Target, cystatin from Oxyuranus microlepidotus: IPGGISPRSVTDPDVQKAAEFAVQEYNALSTNAYYYKQLRIVEAQSQVVAGAKYYLTMELMKTKCAKTTGKPKVYKEIQNCELPPKAQQEKLTCHFQVWSRPWLEKMELTKMSCN

Starting binder, a 72-residue minibinder: NKEAKAIAKLFKDMGQFFNIAKKVPKELFQQQFEEFFEDLVEAGKLDEIDASESEIKEFVKMILFEMHAAAQ

This is the structural model for those sequences.
């Protein structure tokens, strides 16, 4: 249905930008001592609502990068972090809603739920 | 010059809006256009253009609605 929620390709550049934003926001909001990086986008949907709202199901993985008191890592730096050995790997499944209005250069995380 | 840059940015913003909203029915497109244009006004994006807000709105509306009709 036009105007409703529609499936999106996980390789779509707009979906990828929304996912990148969601990962940065997760790490900024999380109290975990280590950065979690994106493993993959499991599912993506979008909706036209005064801009675009993206519904993302993502798997994140705890990395070896500890959060420090210095400058926070940006997405590219987080994605370069090494993963621990398999026995220590901690995967997280998260559902994000990201509201994007590119003409304002705004993205907002409107919902985050991780298991 | 400042006006030329503002006009170029306006066309970029219009393209971004159209890319998001091009497939919705005309009535929803009208509603989304009103929100989009209000966002531009509130963000001060029309301030450097030598035309009234209403003149700019009519110009932008004409282009976007023609594009929407063609995309249907």
């Amino acid at each position: 249905i036009p105007g409703g929620i529609s499936p999106r390709s996980v390789t779509d550049p707009d979906v990828q930008k929304a996912a990148e934003f969601a990962v940065q926001e997760y790490n900024a909001l999380s109290t975990n001592a280590y950065y979690y990086k994106q493993l993959r986008i499991v599912e993506a949907q979008s909706q036209v609502v005064a801009g675009a709202k993206y519904y993302l199901t993502m798997e994140l993985m705890k990395t070896k990068c500890a959060k420090t008191t210095g400058k926070p890592k940006v997405y590219k730096e987080i994605q370069n972090c090494e993963l621990p050995p398999k026995a220590q790997q901690e995967k997280l499944t998260c559902h994000f809603q990201v509201w994007s209005r590119p003409w304002l250069e705004k993205m907002e995380l409107t919902k985050m739920s991780c298991n | 010059n400042k006006e030329a840059k503002a006009i170029a940015k306006l066309f970029k913003d219009m393209g971004q809006f159209f890319n998001i909203a091009k497939k919705v029915p005309k009535e929803l497109f009208q509603q989304q256009f009103e929100e989009f244009f209000e966002d531009l006004v509130e963000a001060g994006k029309l301030d450097e253009i030598d035309a009234s807000e209403s003149e700019i709105k009519e110009f932008v509306k004409m282009i976007l609605f023609e594009m929407h009709a063609a995309a249907q």

The site comprised two patches of the cystatin: a hairpin from V48 to A52, and a short helical segment, P102 to L104, beside R101. Binder residues D13, F17 and I20 on helix 1, with F36, D39 and L40 on helix 2, surrounded target W103, while binder Q16 and K45 hydrogen-bonded to its backbone. Binder I20, V24, Q32 and E35 met the hairpin. All structures and effects on binding were computed, not measured.

## Mutant 1: I20R

I20R ranked far lower than the starting design, which remained the reference, the best design so far. Binder I20 had bridged both patches, touching target V48, G51, A52, P102 and W103. With arginine, no reliable binding mode emerged, probably because this largely nonpolar niche offered little to compensate for burying a long, charged side chain.

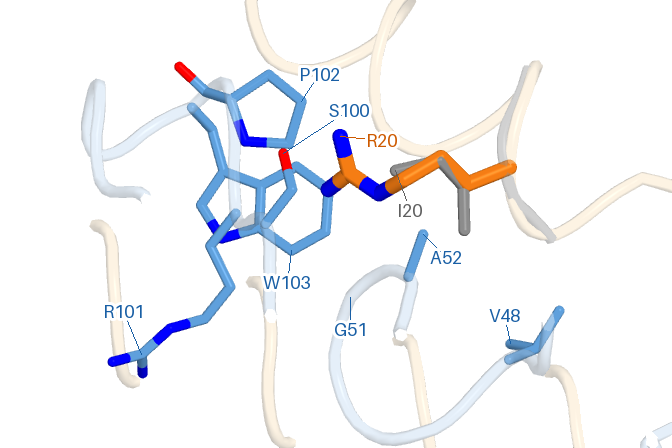
I20R laid onto the earlier pose near target V48, G51, A52, P102 and W103, with the old side chain gray, the new one orange and target residues blue. Dashes in these pictures mark polar contacts in a single prediction; the text follows the consensus of the predictions, so the two can differ.

## Mutant 2: K23N+L28E

K23N+L28E was superior by the score and became the reference. Binder loop position 23 made no lasting target contact before or after. On helix 2, L28 had only grazed target G3, whereas E28 hydrogen-bonded to the G3 backbone and rested against target P2. A carboxylate can accept hydrogen bonds that leucine cannot, a plausible source of the gain, though neither swap was tested alone.

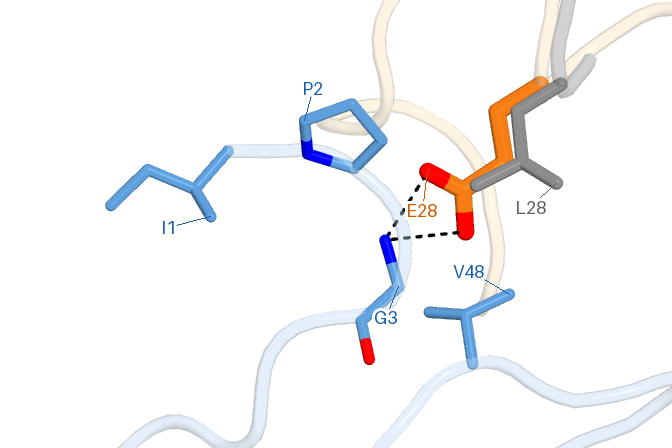
L28E beside target I1, P2, G3 and V48.

## Mutant 3: I20H+F36V

The pair I20H+F36V was far inferior by the score, and the binder could not be placed with confidence. Both original side chains had lain against target W103. Histidine put a polar ring where isoleucine had joined the two patches, and valine offered much less surface than phenylalanine. Either could have loosened the enclosure around the tryptophan.

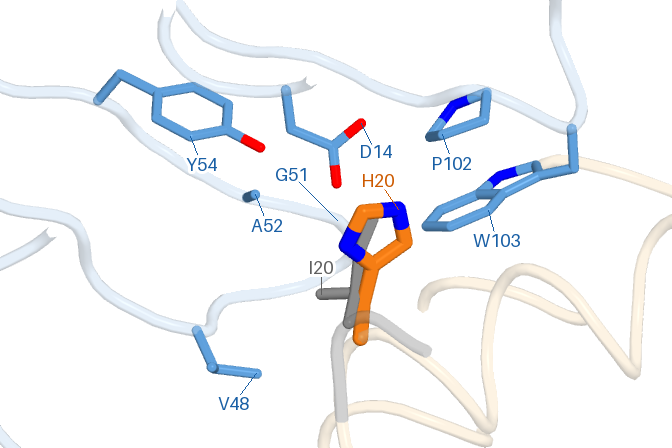
I20H among target V48, G51, A52, P102 and W103.

## Mutant 4: Q32L+H68R

With Q32L+H68R, the design ranked lower. Binder Q32 had leaned on target V48 and hydrogen-bonded to the A50 backbone; leucine gave up both for a contact with target V49. Position 68, on binder helix 3, stayed out of the interface. The likelier cost was the missing hydrogen bond, since an exposed loop backbone can be polar even among greasy side chains.

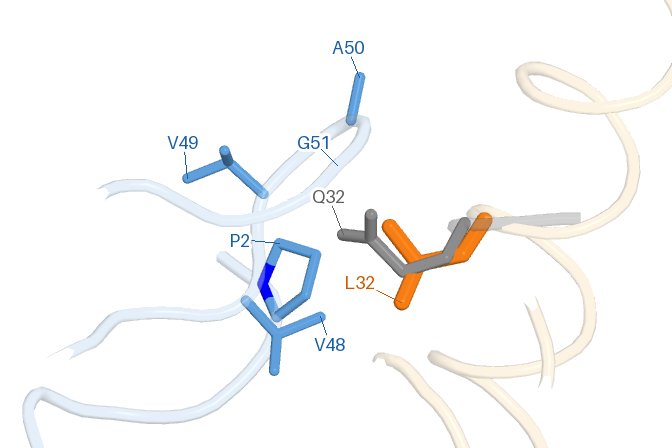
Q32L next to target V48, V49, A50 and G51.

## Mutant 5: F17I+V24L+Q32I+D39N

F17I+V24L+Q32I+D39N ranked much lower and yielded no convincing complex. Binder D39 had formed a salt bridge with target R101, hydrogen-bonded to W103 and packed against W103 and L104. Neutral asparagine could not supply that charge pair. The other swaps altered side chains touching target W103, V48 and A50, so the damage may have been shared.

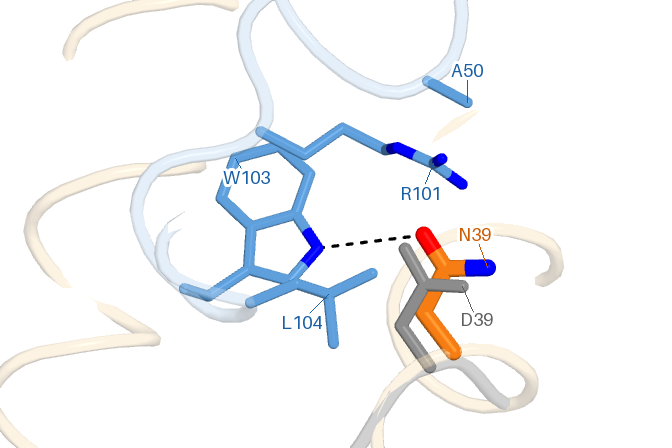
D39N with target A50, R101, W103 and L104.

## Mutant 6: P25M

The single swap P25M proved far inferior by the score, leaving the binding mode uncertain. Binder P25 had touched target P2 in the starting design but had no stable contact in the reference, so contacts did not explain the result. Proline restricts the backbone and may have shaped the loop between the two binding helices.

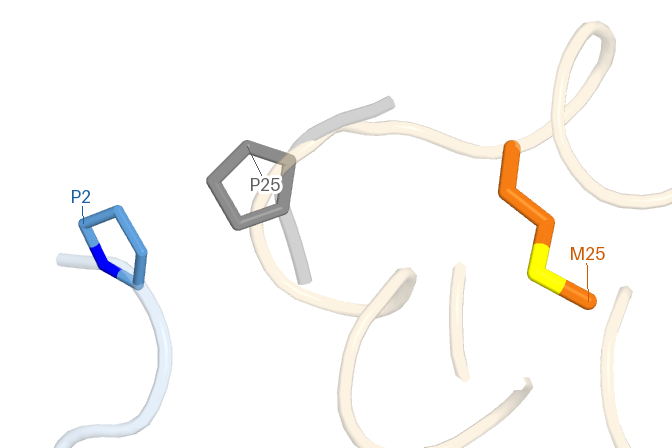
P25M superimposed on the earlier pose near target P2.

## Mutant 7: N19K

N19K ranked higher and was carried forward. In the reference, N19 on binder helix 1 had hydrogen-bonded to target D14, and lysine turned that contact into a salt bridge. Because the swap stood alone, the gain belonged to it, most likely through a flexible, positive side chain meeting an acid outside the hydrophobic center.

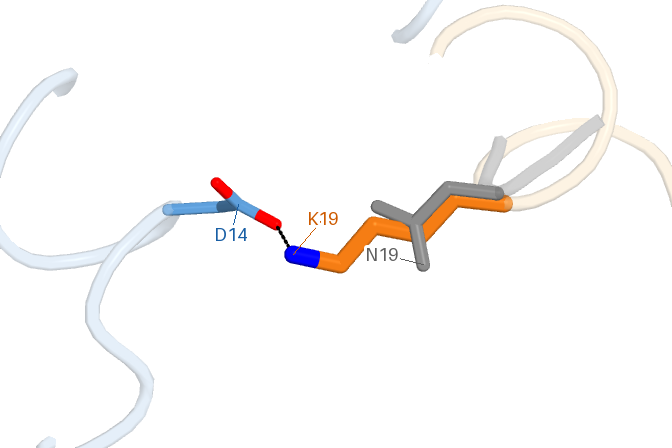
N19K alongside target D14.

## Mutant 8: V24F+Q32V+F36I+D39L

By the score, V24F+Q32V+F36I+D39L was greatly inferior, and no dependable pose was found. Valine and leucine could not reproduce the bonds from binder Q32 to target A50 or from binder D39 to target R101 and W103. The side chains against target V48 and W103 also changed shape. Added hydrophobicity apparently could not stand in for specific fit.

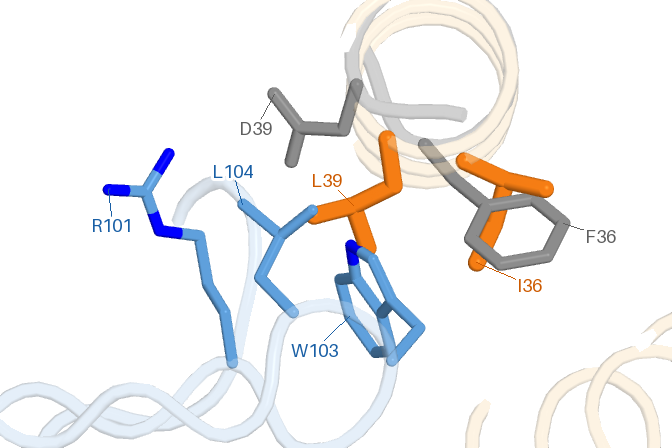
D39L+F36I laid onto the earlier pose by target R101, W103 and L104.

## Mutant 9: A8K+I20L+E42K+H68K

A8K+I20L+E42K+H68K ranked far lower. None of the three lysine positions engaged the target before or after. Binder L20 kept target G51, A52 and P102 but lost V48 and W103, while binder Q32 lost its hydrogen bond to A50 and picked up V49. This suggested that isoleucine's branching mattered as well as its greasiness, although the added positive charge may have contributed.

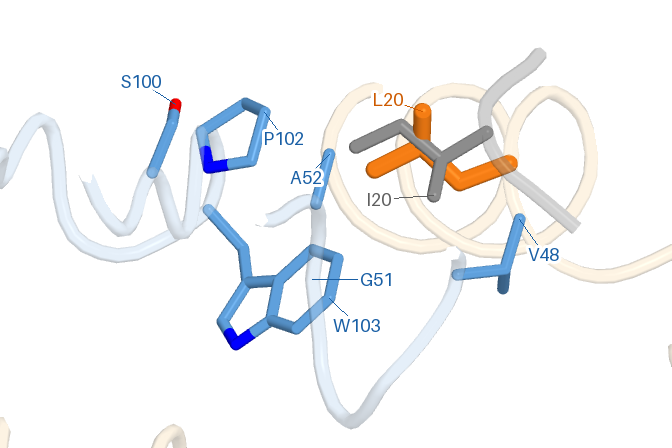
I20L amid target V48, G51, A52, P102 and W103.

## Mutant 10: F11K

F11K left the ranking essentially unchanged and was not kept. Neither phenylalanine nor lysine at this position on binder helix 1 held a contact with the target, which probably explained why so drastic a change in chemistry was tolerated.

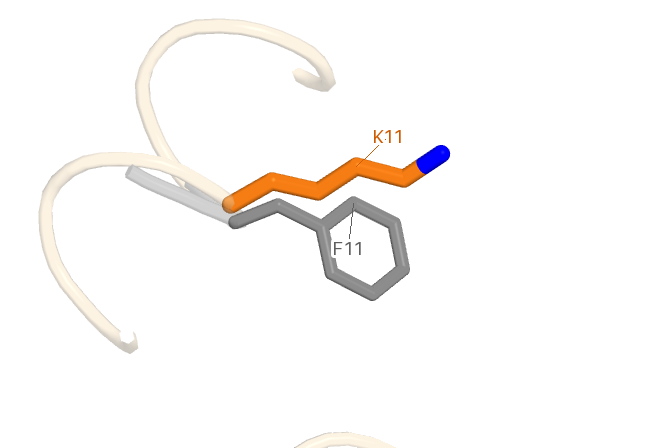
F11K, with no target residue near enough to draw.

## Mutant 11: F17S+E35K

The score put F17S+E35K far lower. Binder S17 still touched target W103 and binder K35 still touched target A50, so no lost partner accounted for the drop. Serine would cover much less of an indole than phenylalanine does, and the charge reversal at 35 may also have hurt, but their effects were not separated.

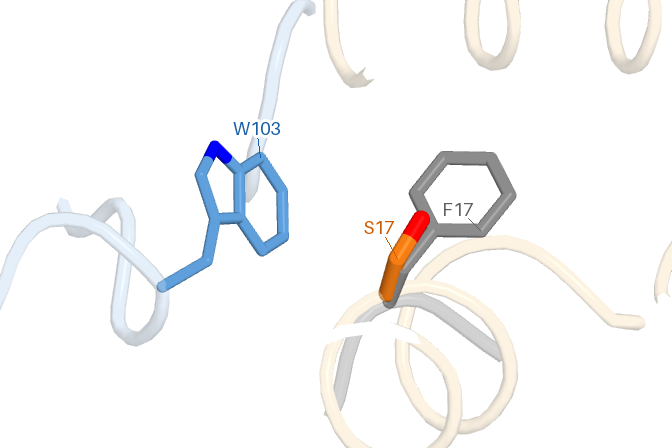
F17S next to target W103.

## Mutant 12: K9F+F17S+E28I+A43M

K9F+F17S+E28I+A43M was much inferior by the score, with no well-defined complex. In the reference, binder K9 had merely brushed target W103 and E105, as binder E28 had V48 and binder A43 had L104. Only F17 had packed steadily, against W103. Its second replacement by serine strengthened the suspicion that the aromatic ring mattered, without proving it.

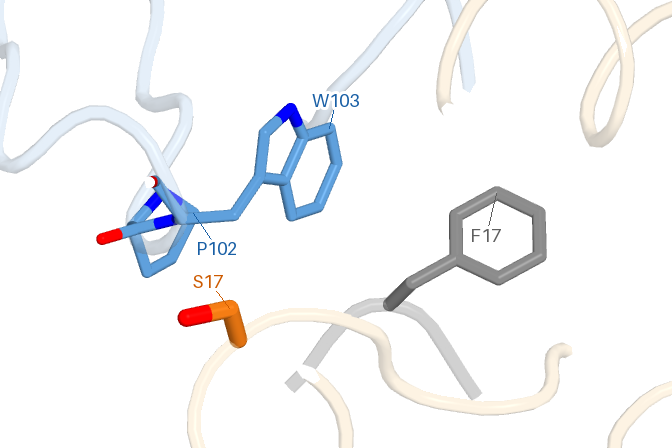
F17S overlaid on the earlier pose near target P102 and W103.

## Mutant 13: K19T+Q32A+D39F+A43L

Combining K19T+Q32A+D39F+A43L gave a far lower rank and no trustworthy placement. The swaps removed the binder side chains that formed salt bridges to target D14 and R101 and the hydrogen bond to the A50 backbone. Such polar anchors probably helped orient the helices, and extra bulk near target L104 did not make up for them.

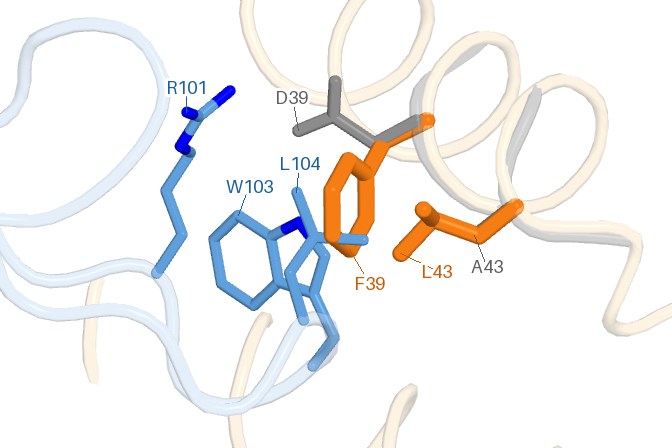
D39F+A43L set onto the earlier pose beside target R101, W103 and L104.

## Mutant 14: Q16M+F17N+F36V+D39E

Q16M+F17N+F36V+D39E ranked far lower, its binding mode unresolved. All four binder positions had contacted target W103. Methionine lacked the amide that bonded to its backbone, two flanking aromatic rings disappeared, and glutamate kept the charge at 39 but extended it by a carbon. Together they likely dismantled the tryptophan pocket.

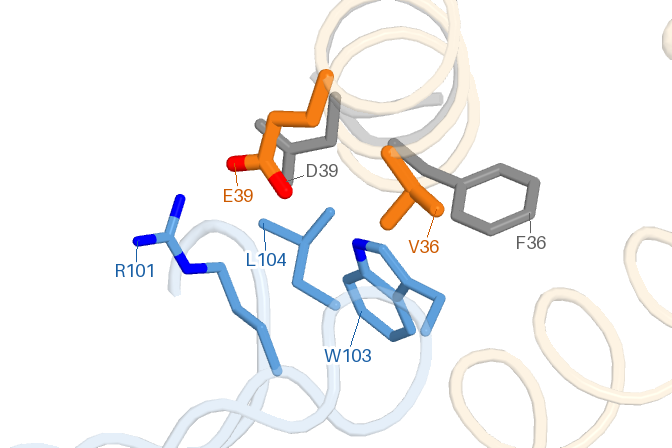
D39E+F36V laid onto the earlier pose with target R101, W103 and L104.

## Mutant 15: K26E+Q32N+E35A+E48K

K26E+Q32N+E35A+E48K was superior by the score, and all four swaps entered the reference. Binder N32 no longer lay against target V48 but kept the hydrogen bond to the A50 backbone. Binder A35 still touched A50, while binder positions 26 and 48 remained without steady contacts. Shorter side chains may have suited the hairpin tip, but no new contact appeared and no single swap could be credited.

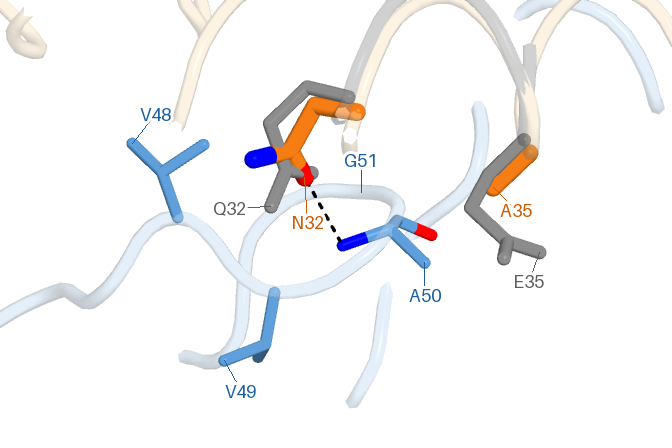
Q32N+E35A beside target V48, V49, A50 and G51.

## Mutant 16: F36M+D39Y

Against the new reference, F36M+D39Y was far inferior by the score and produced no credible pose. Flexible methionine replaced a rigid binder ring against target W103, and bulky, neutral tyrosine replaced the acid paired with target R101. Poorer packing, crowding and the missing charge were all plausible causes.

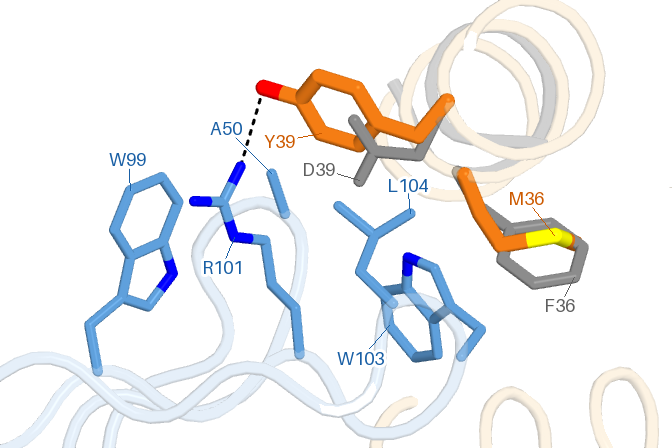
D39Y+F36M near target W99, R101, W103 and L104.

## Mutant 17: E3R+K5E

E3R+K5E ranked about level with the reference and was not adopted. These opposite charge reversals sat at the beginning of binder helix 1, where neither old nor new residues held on to the target. They also preserved the net charge, consistent with the lack of effect.

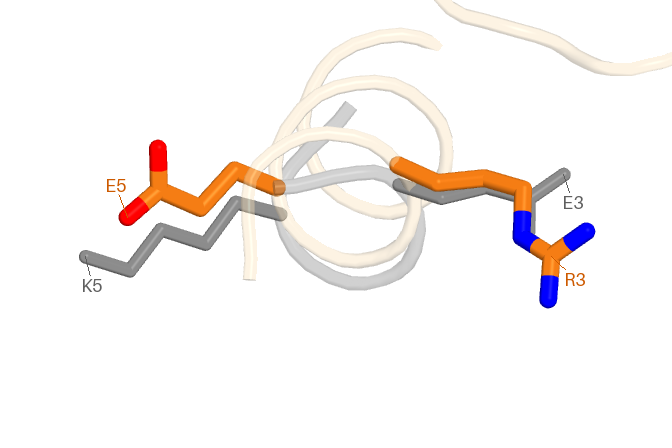
E3R+K5E, with no target residue within drawing range.

## The best design and its interface

Mutant 15 was the best overall: NKEAKAIAKLFKDMGQFFKIAKNVPEEEFQQNFEAFFEDLVEAGKLDKIDASESEIKEFVKMILFEMHAAAQ

It carried N19K+K23N+K26E+L28E+Q32N+E35A+E48K, ranked far higher than the starting design, and had a confidently predicted interface.

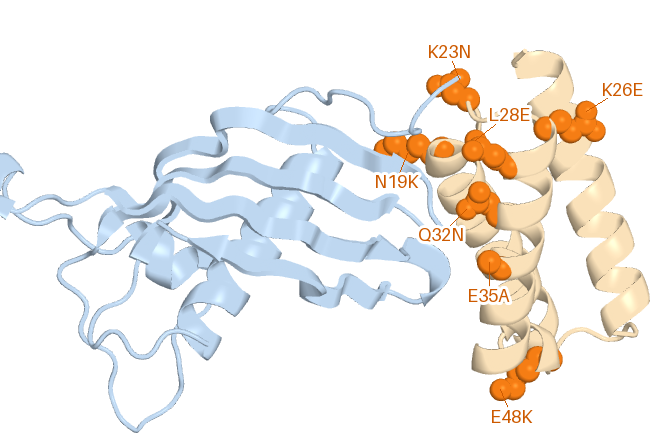
The whole final complex, with the target pale blue, the binder pale orange and side chains that differ from the start as orange spheres.

The predictions favored a binder that enclosed target W103, with aromatic F17 and F36, supporting contacts from D13 and L40, and hydrogen bonds from Q16 and K45 to the tryptophan's backbone. Binder I20 tied this pocket to the hairpin, where binder V24 met target V48. Three polar anchors completed the fit: aspartate at binder position 39 for target R101 and W103, lysine at 19 for target D14, and an amide at 32 for the backbone of target A50. Alanine sufficed at 35.

The models disfavored arginine at binder position 20 and methionine in place of loop P25, each on its own. Combinations also ranked lower whenever they replaced I20, even with leucine, removed the ring at 17 or 36, replaced D39, or made 32 nonpolar. The best predicted binding came from leaving the tryptophan pocket intact and adjusting the residues outside it.